The target is a phosphoribosyltransferase domain-containing protein from the Parcubacteria group, or possibly one domain of it. The binder is a 63-residue minibinder.

Target sequence: MDKKLQQIALDFYKSKAIKFSKEGFKFNLHAEHPEAPLSPNYLNLRDVFRDPRIRKNIAKQIVPIVKKLRPDILVDLPQSISPITTTISDITKIPMISIRSEALKGIKKNHGVKQSINGAFKNRQKVLIIDDVVSSYAFTKIKAIKVLKENGLKVIPKIIVVVDREEGGKEKLKKLKFDLINILGFKDILNLYLLKKLITKQDYKKSLEYGKFAKDYVLKET

Starting binder: MRYKVSEITAEHTLGHLRQAIRSGDRRVIRHAGKFLRDALKDYPPGDPLAIRVREALREAAAA

Folding the sequences together gives this model.
């Protein structure tokens, strides 16, 4: 992990984006698999992306990848990642669209409103999805792909995320022929935190075990 | 290709199944039982873990 990525991971810790608990946390995995152990940690990047310094540092990691992929439009998946996507749009001068939250949740209140998407686009434009985290299922990303295709857009078969939790979602996306490009891997973050003595050996070991449990439950389904 | 579940995950699921049988938690019995029945397909019949899983599945079916 280079020094710029290390600093981003350390900023996550300092901003309390990752939490550890003996009681554990429930996620979508546990709705599908109530037999699974609870997660020993919780990762939420929502507040971190609202800090301008941290946001710019993350955007700088993503901009070269975006330029290489040459999308016509960046796709925002509200709300967590939106400040990052906006910053990348400003730097690259690539316009953005946002999929409405209702469409990402599968709520079809529709409405005579034709669009599930805010922003200007034309049929067959190439779009790139950028999001905050992928965990076990990637439900939001899969739904986003469907919405974009239904609107006549060409979805670049790569998705950029800030953190891959390494819990099965990458493999789920690969089955749909999408490659995940992650800025940080969760194991590398945990390794750094252990090396810097920011977490205990117990929290480290339990977190690695949980990632393996989650992946096993998710990938056995398929 | 079948995805092979690790032994550590199968062991934890077996523990949860046995705990759910004792407590009468039918949702966990159903989900853990389904998971373990499928996972058994990747184990030899004489494997000690496979034997213990089959025993627990019989117990769950009788409850």
């Amino acid at each position: 992990m280079d020094k710029k990525l290390q600093q981003i991971a350390l900023d996550f810790y300092k901003s309390k984006a990752i939490k550890f608990s003996k009681e554990g946390f429930k996620f979508n995995l546990h709705a599908e698999h109530p037999e699974a152990p609870l997660s020993p940690n919780y990762l939420n990047l929502r507040d971190v992306f609202r800090d301008p310094r941290i946001r710019k540092n993350i955007a700088k990691q993503i901009v070269p990848i975006v330029k290489k992929l040459r999308p016509d439009i960046l796709v925002d998946l509200p709300q967590s990642i939106s400040p990052i996507t906006t910053t990348i749009s400003d730097i690259t001068k690539i316009p953005m669209i946002s999929i409405r939250s209702e469409a990402l949740k599968g709520i079809k209140k529709n409405h005579g409103v034709k669009q599930s998407i805010n922003g200007a686009f034309k049929n067959r434009q190439k779009v790139l999805i950028i999001d905050d985290v992928v965990s076990s299922y990637a439900f939001t990303k899969i739904k986003a792909i469907k919405v974009l295709k239904e609107n006549g857009l060409k979805v670049i078969p790569k998705i950029i995320v800030v953190v891959d939790r390494e819990e099965g979602g990458k493999e789920k996306l690969k089955k749909l022929k999408f490659d995940l490009i992650n800025i940080l891997g969760f194991k590398d973050i945990l390794n750094l935190y252990l090396l810097k003595k920011l977490i205990t050996k117990q929290d480290y070991k339990k977190s690695l075990e949980y990632g393996k449990f989650a992946k096993d439950y998710v990938l056995k389904e398929t | 290709m079948r995805y092979k579940v690790s032994e550590i995950t199968a062991e934890h699921t077996l523990g949860h199944l046995r705990q759910a049988i004792r407590s009468g938690d039918r949702r966990v019995i159903r989900h853990a039982g389904k998971f373990l029945r499928d996972a058994l397909k990747d184990y030899p019949p004489g494997d000690p873990l496979a034997i213990r899983v089959r025993e627990a599945l019989r117990e769950a079916a009788a409850a």

The site spans two stretches of the target: helix and loop from H30 to P37, and a helical face from E209 to K220 that mixes charged and aromatic side chains.

All structures and binding changes here are computed, not measured. Each mutant is built on and compared with the best design so far, called the template. The first template is the starting binder, which has no reliable placement on the target.

Problem: Classify the predicted effect of Y to D at position 3 on binding as increased, decreased or unchanged.

Solution: Decreased. An aromatic ring in a binder loop gives way to a short, acidic side chain. Neither design docks convincingly, so contacts cannot explain the drop.

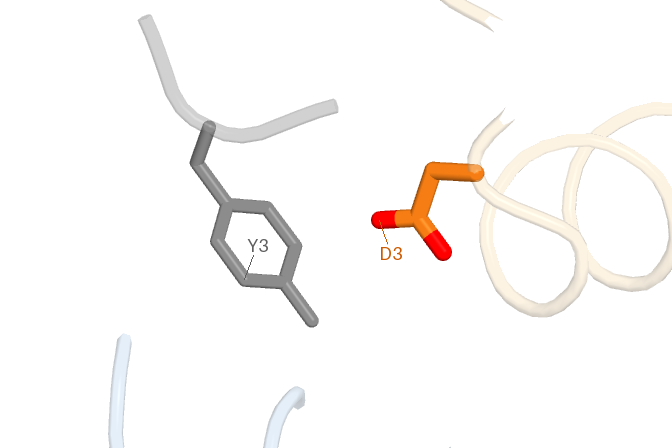
Y to D at position 3, with the old binder overlaid on the new pose, the old side chain gray, the new one orange, and no target residue (blue in other close-ups) near enough to draw. Here and below, any dashes link polar atoms that lie close in one sampled model; some don't hold up in repeat predictions, and the text doesn't count them.

Problem: Is the binder predicted to be worse than the template after R to K at position 2, Y to D at position 3 and F to N at position 35?

Solution: Yes, it is expected to bind worse. Aromatic rings disappear from the loop and the second helix, and the pose stays uncertain. The position 3 replacement already hurt alone, so the roles of the others are unclear.

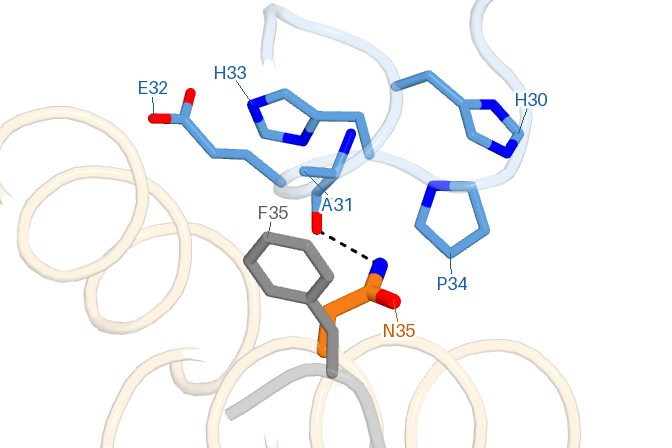
F to N at position 35, with the old binder overlaid on the new pose, beside target H30 through P34.

Problem: Do Y to R at position 3, H to Y at position 12 and H to K at position 31 leave predicted binding intact?

Solution: No, they impair it. These replacements add positive charge and enlarge a ring on the first helix, but without a dependable pose there are no contacts to compare.

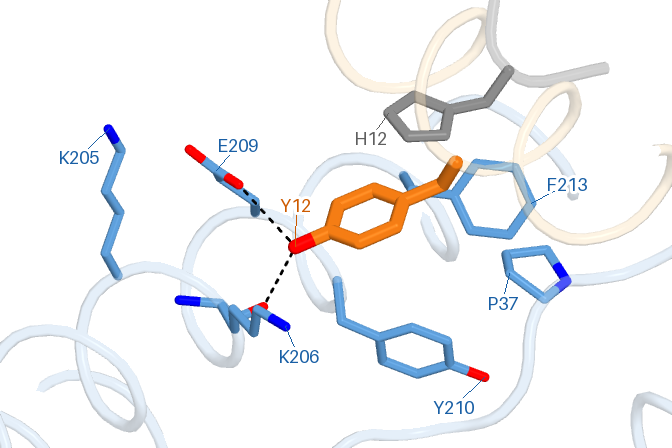
H to Y at position 12, near target P37, E209, Y210 and F213.

Problem: Is the mutant with V to A at position 28 predicted to be a better binder than the template?

Solution: Yes, it is the better binder in the model and becomes the template. The complex now has a credible pose, although binder A28 makes no consistent contact with the target. Alanine favors helices more than valine does, so it may help indirectly by steadying the second helix.

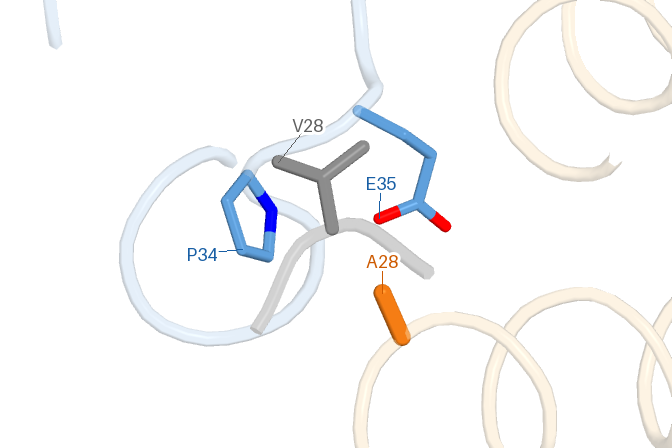
V to A at position 28, near target P34 and E35.

Problem: Say we engineer in I to D at position 8, T to M at position 13 and H to N at position 31. Is the prediction a gain, a loss or no real change?

Solution: A large loss, and the pose becomes unreliable. In the template, binder I8 rests against target E209 and F213, while binder T13 and H31 hydrogen-bond to target Y217 and E35, respectively. An acid beside E209 could be repelled, and methionine lacks threonine's hydroxyl, but no single replacement can be blamed.

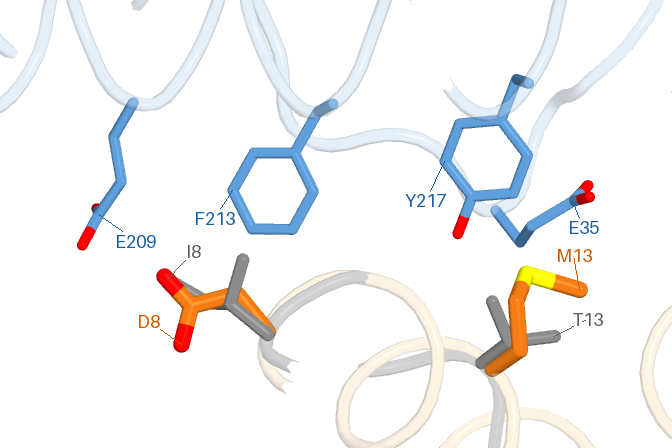
I to D at position 8 and T to M at position 13, overlaid on the earlier pose, with target E35, E209, F213 and Y217.

Problem: Does I to L at position 8 increase, decrease or preserve predicted binding?

Solution: It increases it greatly, and this mutant becomes the template. Leucine keeps the contacts with target E209 and F213 and also reaches K212, while binder Y3 leaves target K215. Leucine branches farther from the backbone than isoleucine, which probably suits both the first helix and the surface beside the F213 ring.

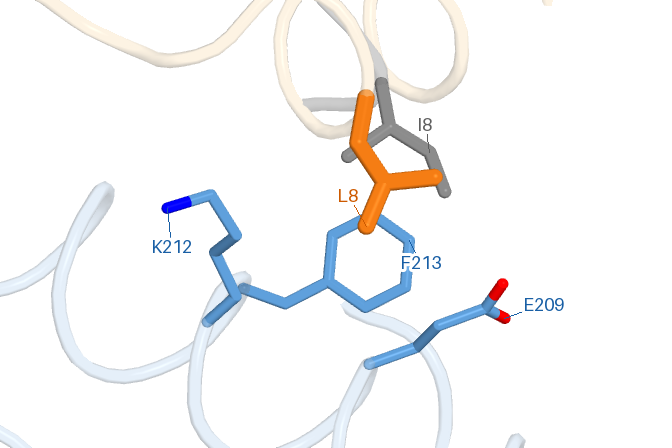
I to L at position 8, with target E209, K212 and F213.

Problem: After R to Y at position 2, is the binder expected to be worse than the template?

Solution: Yes, its predicted binding is worse. Binder R2 sits near target K220, so removing the like charge looks attractive. But tyrosine finds no lasting partner, and binder D38 loses its packing and salt bridge with K220. That indirect cost may outweigh any relief from repulsion.

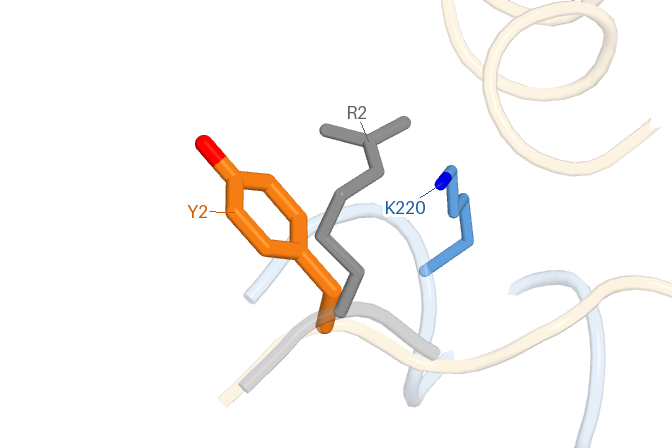
R to Y at position 2, with target K220.

Problem: Does modelled binding stay intact with H to R at position 16, A to I at position 28 and R to Q at position 52?

Solution: Yes, it improves, and all three replacements enter the template. Binder R16 keeps histidine's packing against target E35 and adds hydrogen bonds to the backbone of P34 and E35, a natural use of arginine's reach. Binder I28 now touches target P34, while position 52, on the third helix, has no steady contact before or after.

Binder R27 and A32 also settle against target P34 and E35, respectively. Meanwhile, binder S6 leaves target K212, and binder H31 loses its hydrogen bond to target E35. A closer fit around the target loop may explain the gain, but the credit belongs to the set.

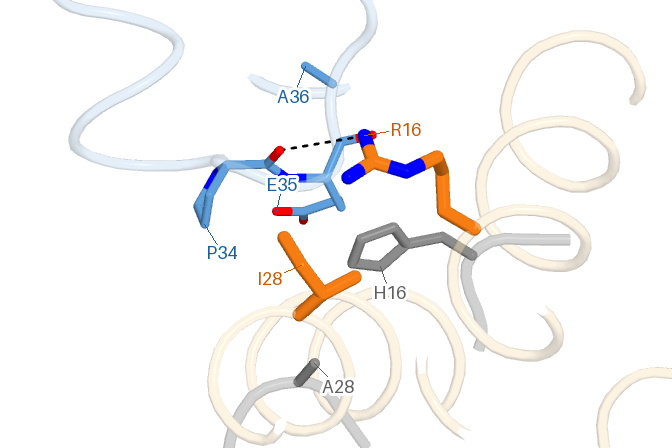
H to R at position 16 and A to I at position 28, with target P34, E35 and A36.

Problem: Is the version with V to I at position 5 a better predicted binder than the template?

Solution: Yes, it comes out ahead and becomes the template. Both side chains lie against target D216 and K220, and isoleucine's extra carbon may fill that space more snugly. Elsewhere, binder R27 gains a hydrogen bond to the backbone of target A31, and binder D38 stops packing against target K220.

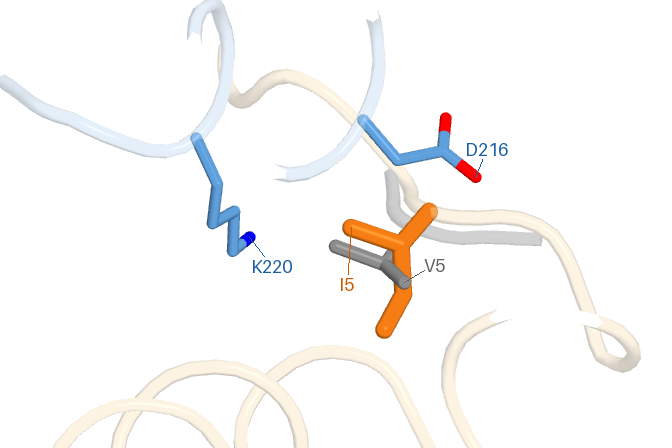
V to I at position 5, with target D216 and K220.

Problem: Say we introduce T to Y at position 9, I to N at position 28 and H to M at position 31. Should we expect a gain, a loss or no real change in binding?

Solution: A large predicted loss, with no trustworthy pose. In the template, binder T9 nestles against target F213, D216 and Y217 and hydrogen-bonds to D216, while binder I28 and H31 touch target P34. Tyrosine may be too bulky and asparagine too polar for these spots, though their effects cannot be separated.

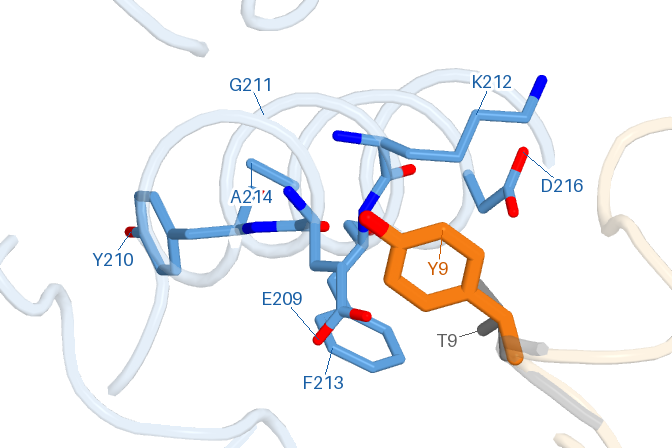
T to Y at position 9, overlaid on the earlier pose, with target residues including K212, F213 and D216.

Problem: Classify predicted binding after T to R at position 9 as increased, decreased or unchanged.

Solution: Sharply decreased. This replacement alone is enough to lose the reliable pose. Arginine could in principle pair with target D216, but threonine already hydrogen-bonds there while fitting against F213 and Y217. As with tyrosine, the likely trouble is size.

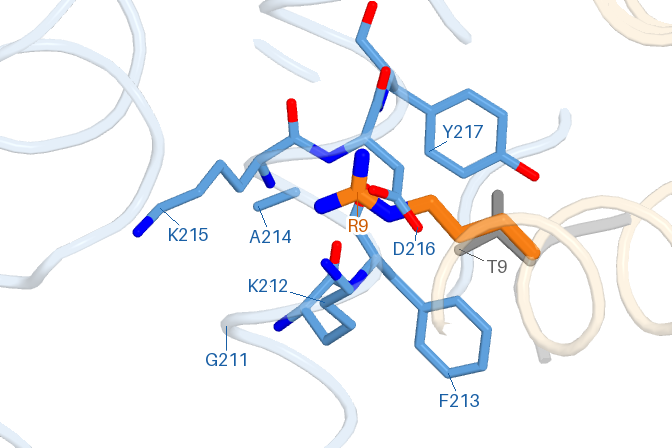
T to R at position 9, overlaid on the earlier pose, with target residues including F213, D216 and Y217.

Problem: Does H to R at position 31 make this a worse predicted binder than the template?

Solution: Yes, it is modelled to bind worse. Arginine keeps the packing against target P34 and even adds a hydrogen bond to the backbone of target E32. The contacts do not explain the decline.

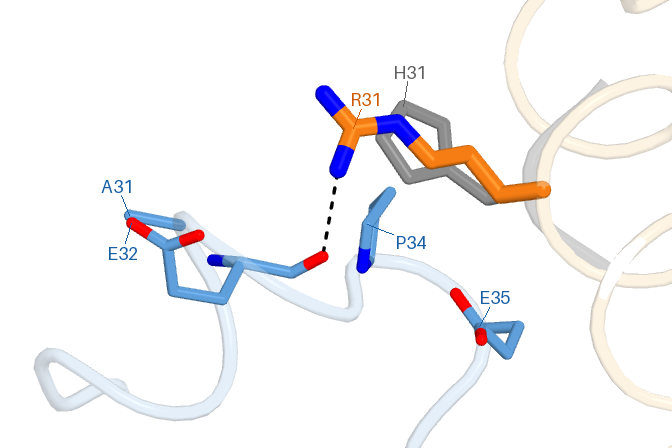
H to R at position 31, with target A31, E32, P34 and E35.

Problem: Do H to I at position 31, A to K at position 32 and D to E at position 42 leave computed binding intact?

Solution: No, they impair it severely, and the placement becomes uncertain. In the template, binder H31 and A32 touch target P34 and E35, respectively, and binder D42 forms a salt bridge with target K220. Lysine might crowd the loop despite its favorable charge, but any of these replacements could be responsible.

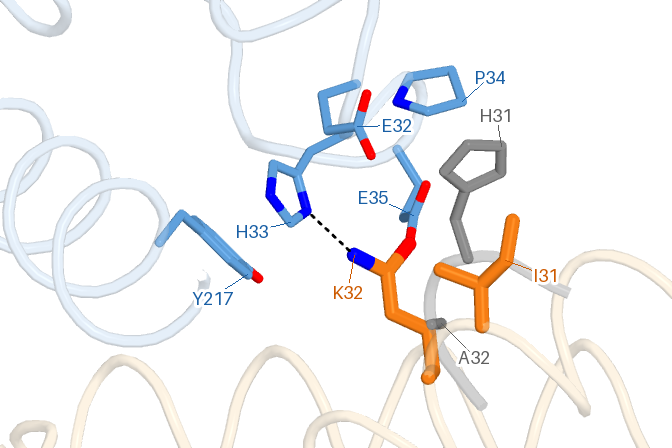
A to K at position 32 and H to I at position 31, with target E32 through E35 and Y217.

Problem: Is the mutant with H to V at position 12 expected to bind better than the template?

Solution: No, it is a poorer predicted binder. Valine still touches target P37 and F213, but cannot make histidine's hydrogen bond to the backbone of target E35. That loss apparently outweighs a new hydrogen bond from binder R16 to the backbone of target A36 and new packing of binder H31 against target E35.

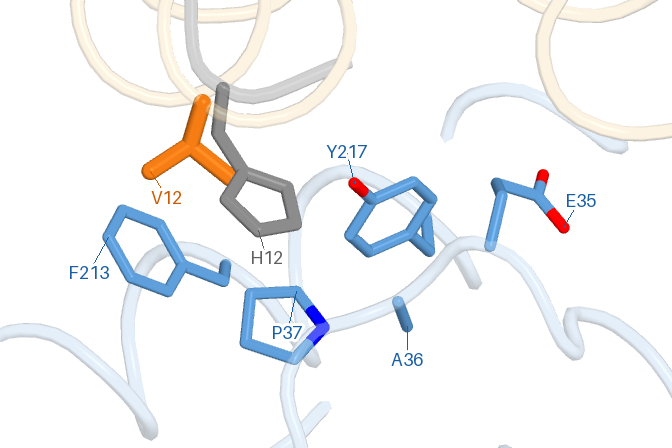
H to V at position 12, with target E35, A36, P37, F213 and Y217.

Problem: Say we engineer in A to E at position 32. Is the prediction a gain, a loss or no real change?

Solution: A large loss, with no dependable pose left. Alanine's methyl group sits against target E35, so glutamate would put a like charge there. Since the mutant carrying lysine here also fares badly, crowding may matter too.

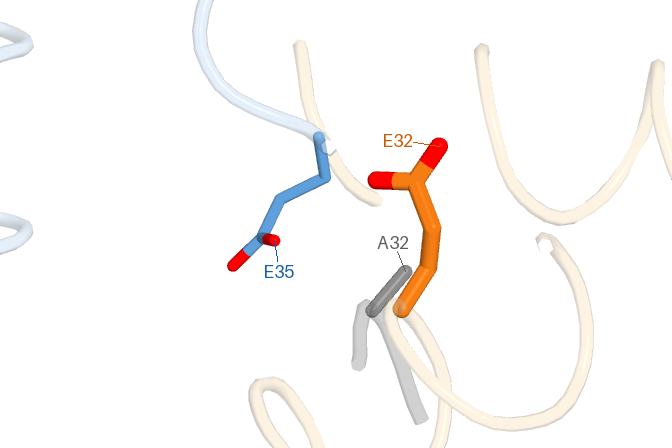
A to E at position 32, with target E35.

The best design overall is the template reached with V to I at position 5. It also carries L8, R16, I28 and Q52, has a confidently modelled interface, and is predicted to bind far better than the starting binder.

Final binder: MRYKISELTAEHTLGRLRQAIRSGDRRIIRHAGKFLRDALKDYPPGDPLAIQVREALREAAAA

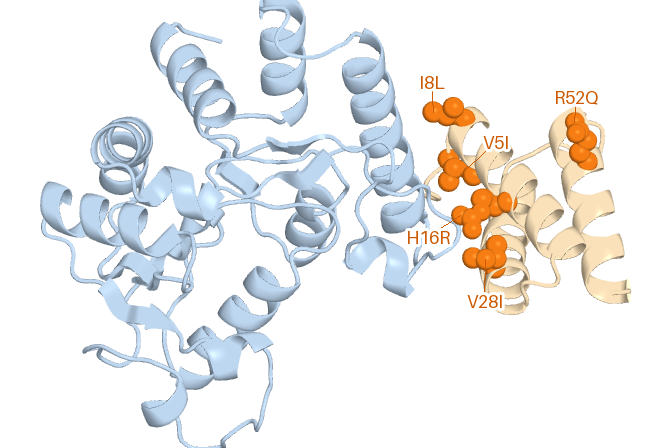
The whole final complex, with the target pale blue, the binder pale orange and side chains that differ from the start as orange spheres.

Along the target's helical face, the predictions favor well-fitted aliphatic side chains: binder L8 against E209 and F213, and binder I5 against D216 and K220. Position 9 appears to need something small that can hydrogen-bond to D216, as threonine does. In the final model, binder Y3 and S6 also hydrogen-bond to D216, binder T13 hydrogen-bonds to Y217, and binder F35 lies against Y217 and K220. The binder's acidic D38 and D42 form salt bridges with K220.

At the target loop, the predictions favor hydrogen bonds to the backbone from binder H12 and R16, with binder R27, I28 and H31 gathered around P34 and a small alanine at position 32 against E35. The support for R16 and I28 comes from a combined mutant.

The predictions argue against long or bulky side chains at positions 9 and 32, especially an acid facing target E35. They also disfavor valine at 12, arginine at 31, tyrosine at 2 and, in the starting binder, aspartate at 3. An added hydrogen bond or a removed charge clash is no guarantee of better predicted binding.